# Side-chain swaps in a nanobody against an Acinetobacter gp6-like connector protein

## Target and starting interface

The target was a phage gp6-like head-tail connector protein from Acinetobacter, possibly a single domain of it, and the binder was a 113-residue nanobody (VHH). All structures and binding effects described here came from computational prediction, and none was measured in a laboratory.

Target sequence: MPLTVNDVLEKLKFDVDDDTKTYMEFYLEASTEIVQEHVGVKFDPEKKKHQLAIVLLCEYYIKNPAVDKGLQSNGYYLPESVFAILNHDYKPLAI

Starting nanobody sequence: DVQLQASGGGSVQAGGSLRLSCVASQNVSDFFFMGWYRQVPGSQRERVALIFKFGIEYAGSVEGRFTISRDNAKNSIYLQMNNLKPEDSAVYYCRAQIRRRYWGQGTQVTVSS

A model of the two together, with the target as the first chain:
């Protein structure tokens, strides 16, 4: 099953109502696109590693309220934990 | 816990204006979203205006008449209510959302014909 907005809310222990769904959906869609851009043709919406990366990326953007004003890249557009999950097999972390 | 203090309600004639304020006990930029809801007796609370990092949403019935804003320096959000109508009469509540939702006390808005 592909990740749903309710799944993300529950995994992150957020209240589930129409308004939390609406705003988490924005983060879920953005995070899914970012993960998909990073892994390319190997992206699989049912793969647990990709789902975990998406959930962690949602949490990262929610916790960093200045993401649109001062997002710092550590050489990539992903936090290190998400990068480690996704790039284990494909791209080395920029040291 | 988050504490929210709402104020600014009152009585006004139709066509008038009111400004609601909600002061939070922590930085308003830390919330997933904040906003205003309203409730008339016998109904569920309904969304009026919400503000989150990337946007603002209004209920269709208030769009163009109400404006939500945020002042990070004062840990506050506001609801400017213009061209008030009798159907806007309700108890207005502010909400702050992190993982859990938090509500302020209600402030009564009464609009006379």
């Amino acid at each position: 099953m592909p990740l749903t907005v309710n799944d993300v809310l529950e995994k992150l222990k957020f209240d589930v109502d129409d308004d939390t769904k609406t705003y988490m959906e924005f983060y879920l869609e953005a995070s899914t696109e970012i993960v998909q851009e990073h892994v390319g043709v190997k992206f699989d919406p049912e793969k647990k590693k990709h789902q975990l990366a998406i959930v962690l990326l949602c949490e990262y953007y929610i916790k960093n309220p200045a993401v649109d004003k001062g997002l710092q890249s550590n050489g990539y557009y992903l936090p290190e934990s998400v990068f480690a999950i996704l790039n284990h097999d494909y791209k080395p972390l920029a040291i | 816990d988050v504490q929210l203090q709402a104020s600014g309600g009152g009585s006004v004639q139709a066509g008038g204006s009111l400004r609601l304020s909600c002061v939070a006990s922590q930085n308003v930029s830390d919330f997933f979203f904040m906003g205003w809801y309203r409730q008339v007796p016998g109904s569920q609370r309904e969304r009026v205006a919400l503000i989150f990092k990337f946007g603002i949403e209004y209920a269709g019935s208030v769009e163009g008449r109400f404006t939500i804003s945020r002042d990070n320096a004062k840990n506050s959000i506001y609801l400017q209510m213009n061209n008030l109508k009798p159907e806007d009469s309700a108890v207005y509540y502010c909400r702050a959302q992190i993982r859990r939702r938090y509500w302020g006390q209600g402030t009564q808005v009464t609009v006379s014909s």

Numbering ran sequentially along each chain rather than following an antibody scheme. The site on the target combined an aromatic helical face (Tyr23, Phe26, Tyr27) with an adjoining acidic stretch (Asp15, Asp17, Asp19), beside Phe14 and Thr20. Residues from Glu59 to Pro65 completed it.

In the starting model, the nanobody covered the helical face with Phe32 and Phe33 of CDR1 and Leu50, Phe52, Phe54 and Glu57 of CDR2. Its framework residues Tyr37 and Arg47 engaged target Asp19, while CDR3 presented Arg95, Gln97, Arg99 and Arg101 to the acidic stretch and its surroundings. Each step applied one or two swaps to the current lead, initially the starting design, and was compared with that lead.

## Step 1: p.Gln97Ala

In the p.Gln97Ala variant, the predicted interaction with the target was greatly weakened, and the swap was dropped. Gln97, in CDR3, had rested against target Thr20. Alanine removed most of that side chain, including its polar amide, and the variant could not be placed reliably on the target. Gln97 therefore seemed to matter more than its modest contact implied.

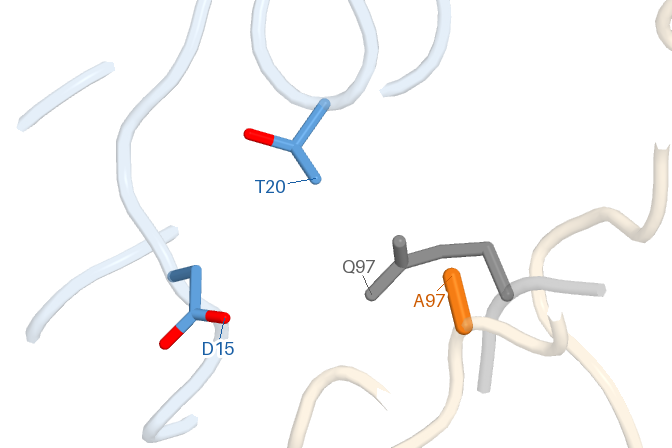
Close-up of p.Gln97Ala near target Asp15 and Thr20, with the old side chain in gray, the new one in orange and target residues in blue. In every panel, a dashed line is a polar contact in that particular model; the text goes by what most predictions agree on, which may be fewer bonds.

## Step 2: p.Lys53Trp and p.Arg100Leu

The variant carrying p.Lys53Trp and p.Arg100Leu was predicted to bind more weakly than the current lead, and neither swap was kept. Lys53, in CDR2, had only grazed the target, whereas tryptophan lay against Phe26, Tyr27 and Pro65 and hydrogen-bonded to Tyr27. In CDR3, Leu100 remained as marginal to target Asp15 as arginine had been. Elsewhere, binder Phe54 reached Tyr23, but Phe32 lost Thr20 and Leu50 lost Tyr23. The added contacts may have been outweighed by this shift or by removing positive charge near an acidic surface; the two swaps could not be separated.

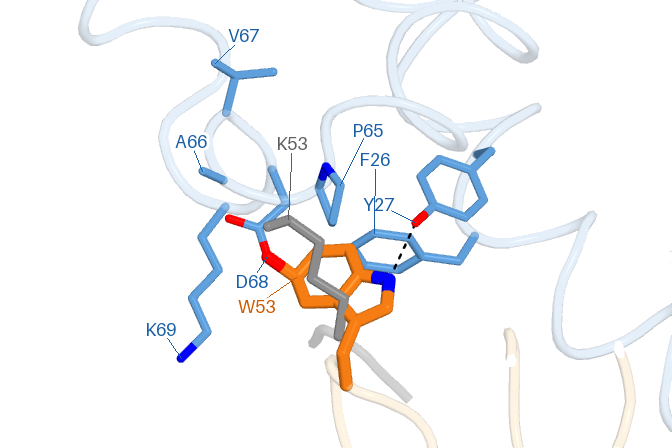
Close-up of p.Lys53Trp with target Phe26, Tyr27 and Pro65 to Lys69.

## Step 3: p.Arg100Tyr

Modelling p.Arg100Tyr suggested poorer binding, so arginine stayed. Both side chains merely brushed target Asp15. Binder Phe52 and Phe54 picked up Thr22 and Tyr23, respectively, while Phe32 drew away from Thr20, Met24 and Tyr27. Together with the leucine variant, this suggested that a positive charge at position 100 helped even without close contact, since electrostatic attraction acts over a distance.

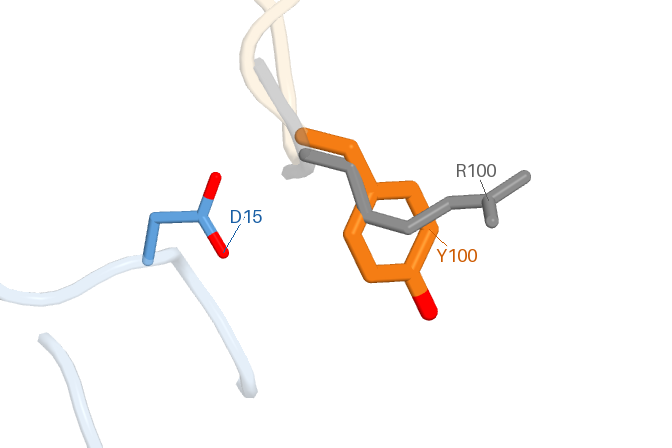
Close-up of p.Arg100Tyr beside target Asp15.

## Step 4: p.Gln97Gly

The predicted consequence of p.Gln97Gly was severely weakened binding, and the current lead was unchanged. Glycine removed the CDR3 side chain that had met target Thr20, and no dependable binding arrangement emerged. Because alanine had behaved similarly, the missing glutamine side chain was a likelier explanation than the extra flexibility of glycine.

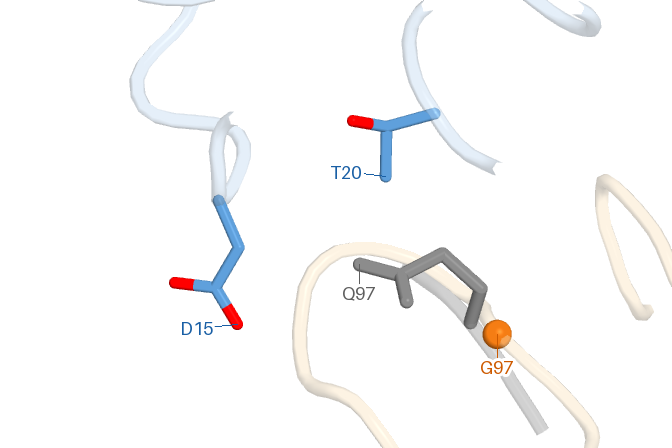
Close-up of p.Gln97Gly with target Asp15 and Thr20.

## Step 5: p.Arg95Asn

As a result of p.Arg95Asn, much of the predicted affinity was lost, and the swap was discarded. Arg95, at the base of CDR3, had formed salt bridges with target Asp17 and Asp19. Asparagine is shorter and neutral, so it could supply neither the reach nor the charge. The variant's position on the target was left uncertain, consistent with Arg95 serving as an anchor.

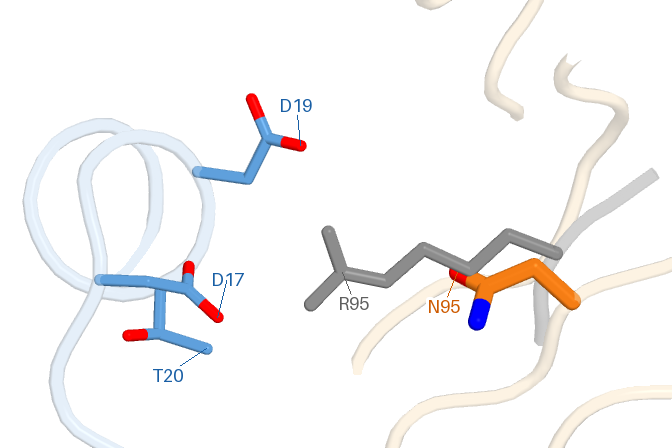
Close-up of p.Arg95Asn with target Asp17, Asp19 and Thr20.

## Step 6: p.Phe54Tyr and p.Ile98Leu

Adding p.Phe54Tyr and p.Ile98Leu was expected to make binding tighter, and this variant became the current lead. In CDR2, Phe54 had contacted target Phe26, Tyr27 and Asp68. Tyrosine kept the aromatic partners, exchanged Asp68 for Tyr23, and hydrogen-bonded to the backbone of Thr22 and Tyr23. Leu98, in CDR3, only skimmed target Phe14, as isoleucine had. Binder Phe52 gained Thr22 and Arg99 gained Lys13, while Phe32 lost Thr20, Met24 and Tyr27. The new hydrogen bonds offered one explanation, but neither swap could be credited alone.

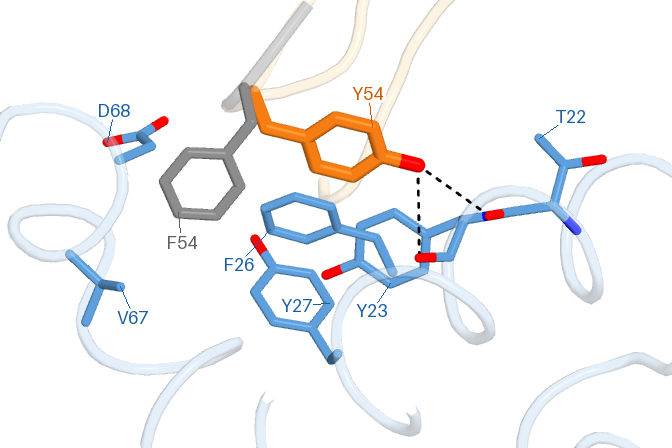
Close-up of p.Phe54Tyr with target Thr22, Tyr23, Phe26, Tyr27, Val67 and Asp68.

## Step 7: p.Phe33Tyr

In the p.Phe33Tyr variant, the modelled interaction was weakened, and phenylalanine was retained. This CDR1 ring sat against target Asp19, Thr20 and Tyr23. Tyrosine preserved those contacts and hydrogen-bonded to the side chain and backbone of Thr20, which also gained a hydrogen bond from binder Arg95. However, Gln97 lost its contact with Thr20 and Arg99 lost Lys13. The hydroxyl may have crowded out the sensitive Gln97, at a cost the new bonds did not repay.

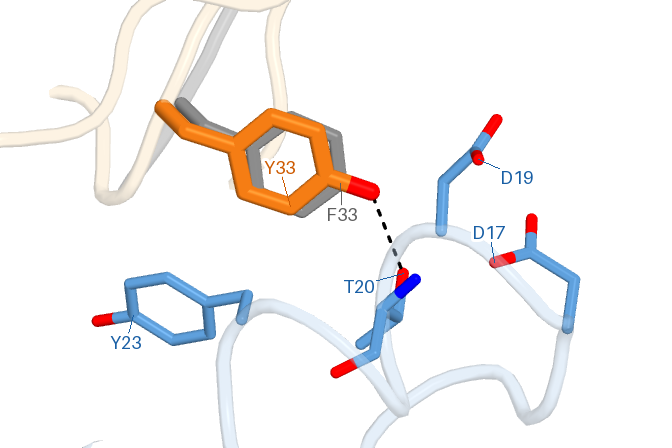
Close-up of p.Phe33Tyr with target Asp17, Asp19, Thr20 and Tyr23.

## Step 8: p.Phe33Leu and p.Arg99Met

Computed binding of the variant with p.Phe33Leu and p.Arg99Met was far weaker than that of the current lead, and both swaps were dropped. The smaller Leu33 kept target Asp19 but no longer reached Thr20 or Tyr23. In CDR3, Met99 retained the Phe14 contact and the backbone pairing with Asp15. It lost arginine's salt bridge to Glu59, its hydrogen bond to the Leu12 backbone and its contact with Lys13, although it also removed a like charge near target Lys63. Lost ring surface, lost polar bonds or both could have caused the decline.

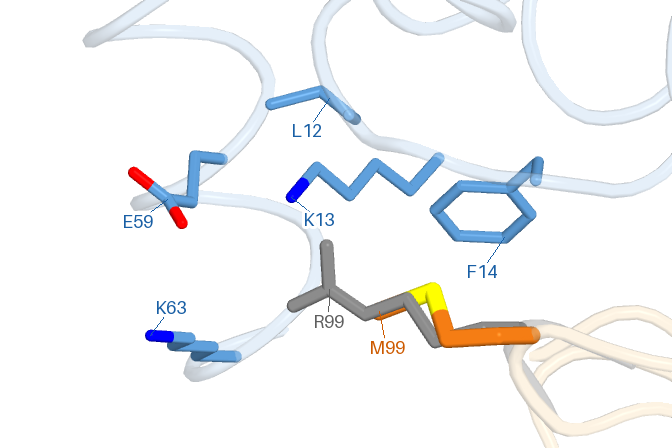
Close-up of p.Arg99Met with target Leu12, Lys13, Phe14, Glu59 and Lys63.

## Step 9: p.Glu57Asp

Assessment of p.Glu57Asp suggested better binding in the model, and the swap was carried forward. Glu57, in CDR2, had by then made only glancing contact with target Thr22. Aspartate, one methylene shorter, settled against Tyr23 and hydrogen-bonded to it. Binder Phe32 regained Thr20, Met24 and Tyr27, while Phe52 lost Thr22 and Tyr54 gave up its hydrogen bonds to the target backbone. The shorter acid apparently suited Tyr23 better and allowed CDR1 to reseat.

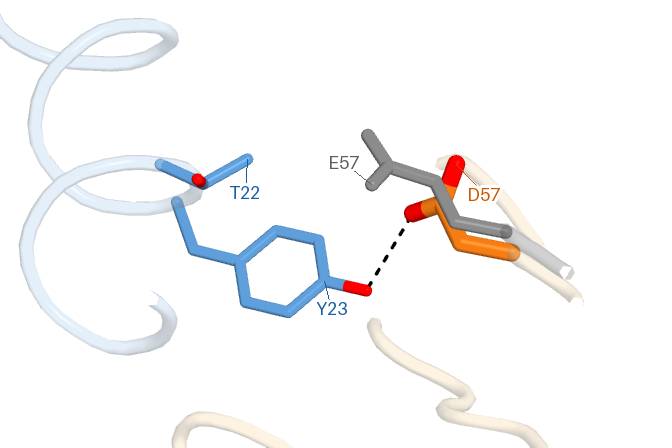
Close-up of p.Glu57Asp with target Thr22 and Tyr23.

## Step 10: p.Leu50Arg and p.Arg95Tyr

The computed consequence of p.Leu50Arg with p.Arg95Tyr was sharply weakened binding, and neither was adopted. Leu50, in CDR2, had nestled against target Asp19 and Tyr23, and Arg95 had bridged Asp17 and Asp19. The variant yielded no trustworthy complex. Removing the Arg95 charge could have been sufficient, given the asparagine result, so the effect of arginine at position 50 remained unknown.

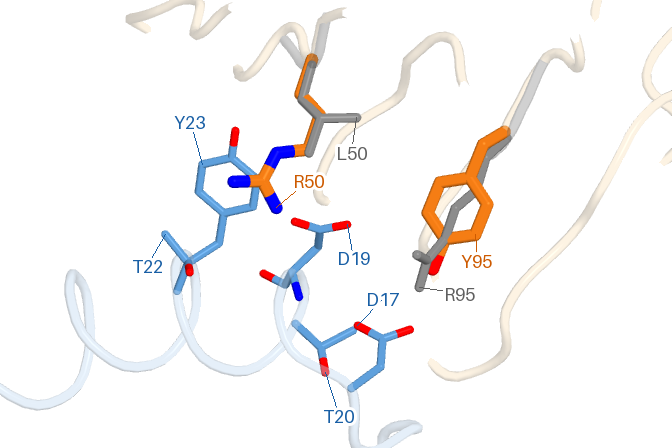
Close-up of p.Leu50Arg and p.Arg95Tyr laid onto the earlier design's pose, with target Asp17, Asp19, Thr20, Thr22 and Tyr23.

## Step 11: p.Arg99Lys

With p.Arg99Lys, predicted affinity was neither appreciably gained nor lost, and the current lead kept arginine. Lysine reproduced the salt bridge to target Glu59, the backbone bonds to Leu12 and Asp15, and the Phe14 contact. It also touched Lys13 and no longer placed its charge close to Lys63. Either long, positive side chain evidently suited this position.

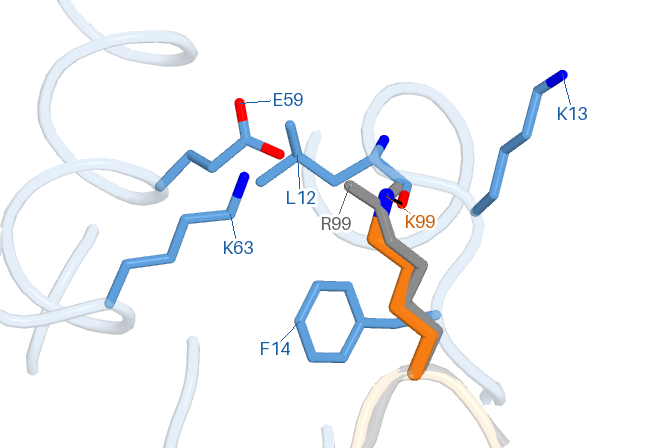
Close-up of p.Arg99Lys with target Leu12, Lys13, Phe14, Glu59 and Lys63.

## Step 12: p.Phe52Trp

Introducing p.Phe52Trp was predicted to tighten binding, and the variant became the current lead. Both CDR2 side chains lay against target Tyr23, Phe26 and Tyr27, so no new partner explained the gain. The larger indole ring plausibly covered the same aromatic patch more completely.

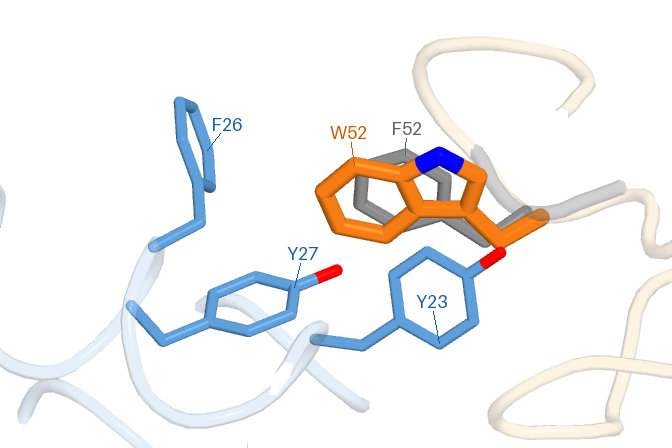
Close-up of p.Phe52Trp with target Tyr23, Phe26 and Tyr27.

## Step 13: p.Tyr54Phe and p.Arg100Lys

In the variant combining p.Tyr54Phe and p.Arg100Lys, the predicted interaction was essentially preserved, and the current lead was not replaced. Phe54 met target Phe26 and Tyr27 just as tyrosine had. Lys100 turned a marginal approach to Asp15 into a salt bridge, while binder Lys53 lost a hydrogen bond to the Asn64 backbone. Unless the swaps offset each other, the hydroxyl at position 54 was dispensable in this background, and either positive residue served at position 100.

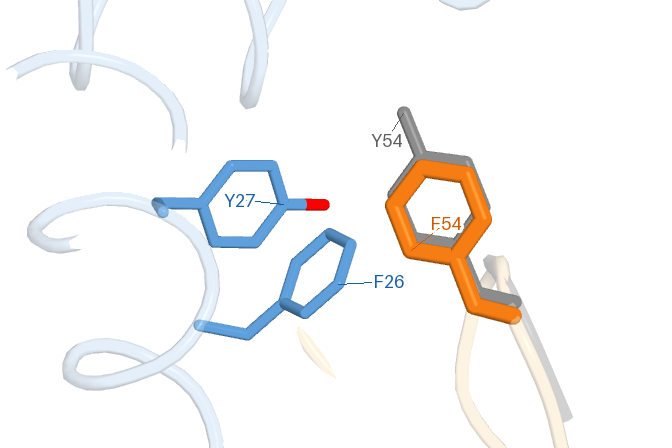
Close-up of p.Tyr54Phe with target Phe26 and Tyr27.

## Step 14: p.Phe33Tyr and p.Trp52Ser

The variant with p.Phe33Tyr and p.Trp52Ser was modelled as binding far more weakly than the current lead and was set aside. Tyr33 again added hydrogen bonds to target Thr20. Ser52 kept only Tyr23, surrendering tryptophan's contacts with Phe26 and Tyr27. Nearby, binder Asp57 lost its hold on Tyr23 and Lys53 lost its bond to the Asn64 backbone. Removing the large ring may have loosened CDR2 generally, although Tyr33 could also have contributed.

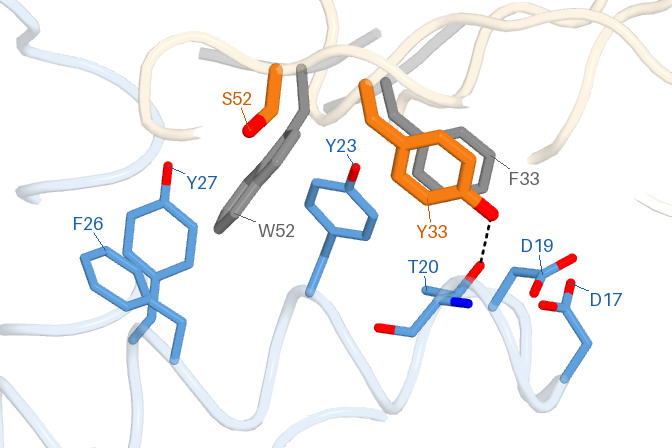
Close-up of p.Phe33Tyr and p.Trp52Ser with target Asp17, Asp19, Thr20, Tyr23, Phe26 and Tyr27.

## Step 15: p.Phe33Tyr

Modelling p.Phe33Tyr alone on the current lead suggested poorer binding, and it was not kept. Tyrosine retained the ring contacts and bonded to target Thr20, but binder Gln97 was again parted from Thr20, and Arg95 lost its salt bridge to Asp19. The recurring loss at Gln97 supported the crowding interpretation. The decline was smaller than in step 14, implicating Ser52 in the additional loss there.

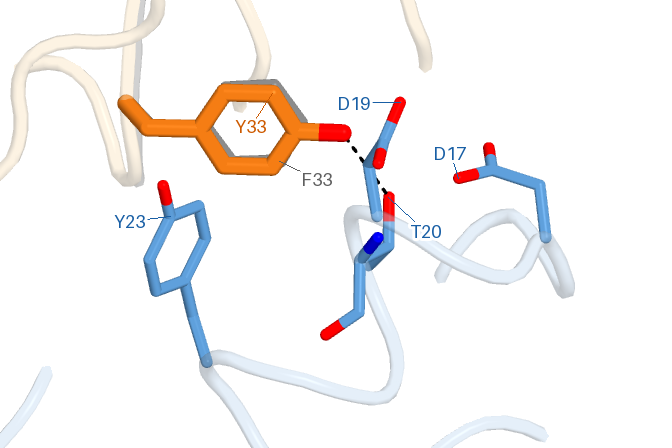
Close-up of p.Phe33Tyr with target Asp17, Asp19, Thr20 and Tyr23.

## Step 16: p.Lys53Gln

The predicted consequence of p.Lys53Gln was roughly preserved binding, and lysine remained. In the current lead, Lys53 hydrogen-bonded to the backbone of target Tyr61 and Asn64 and leaned on Pro65. Glutamine kept only the Pro65 contact, and binder Arg47 lost its salt bridge to Asp19. The contacts did not explain why these losses cost so little.

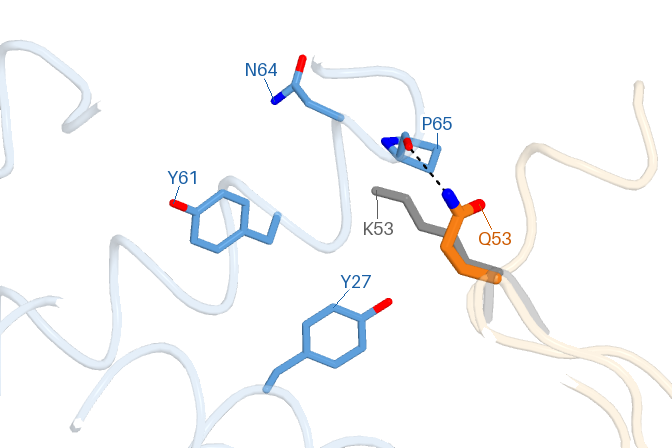
Close-up of p.Lys53Gln with target Tyr27, Tyr61, Asn64 and Pro65.

## Final design

The best design was the lead from step 12, carrying p.Phe52Trp, p.Phe54Tyr, p.Glu57Asp and p.Ile98Leu. It was predicted to bind far better than the starting nanobody, and its interface was modelled with confidence.

Final nanobody sequence: DVQLQASGGGSVQAGGSLRLSCVASQNVSDFFFMGWYRQVPGSQRERVALIWKYGIDYAGSVEGRFTISRDNAKNSIYLQMNNLKPEDSAVYYCRAQLRRRYWGQGTQVTVSS

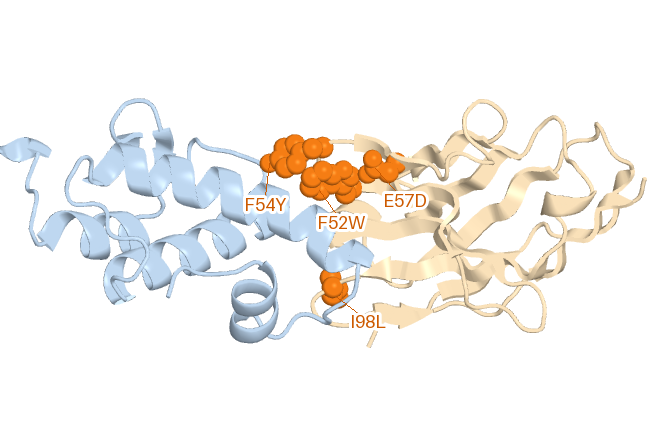
The whole final complex, with the target in pale blue, the binder in pale orange and side chains that differ from the start as orange spheres.

## What the predictions favored against this target

On the target's aromatic face, the predictions favored broad ring surfaces: tryptophan at binder position 52, tyrosine or apparently phenylalanine at 54, and phenylalanine at 33. Aspartate was preferred over glutamate at 57, where it bonded to target Tyr23. Binder Phe32 also made extensive contact, although it was never varied.

Around the acidic stretch, they favored long, positive side chains: arginine at binder position 95 for target Asp17 and Asp19, arginine or lysine at 99 for Glu59, and a positive residue at 100 near Asp15. Binder Gln97 appeared important beside Thr20 and also hydrogen-bonded to Asp15 in the final model. The nanobody's Tyr37, Arg47 and Arg101 supplied further polar contacts but went untested, while position 53 tolerated glutamine.

The predictions argued against truncating Gln97, neutralizing Arg95 or Arg100, shrinking Trp52 and adding a hydroxyl to Phe33. Extra hydrogen bonds did not improve predicted binding when they came with the loss of these neighboring anchor contacts.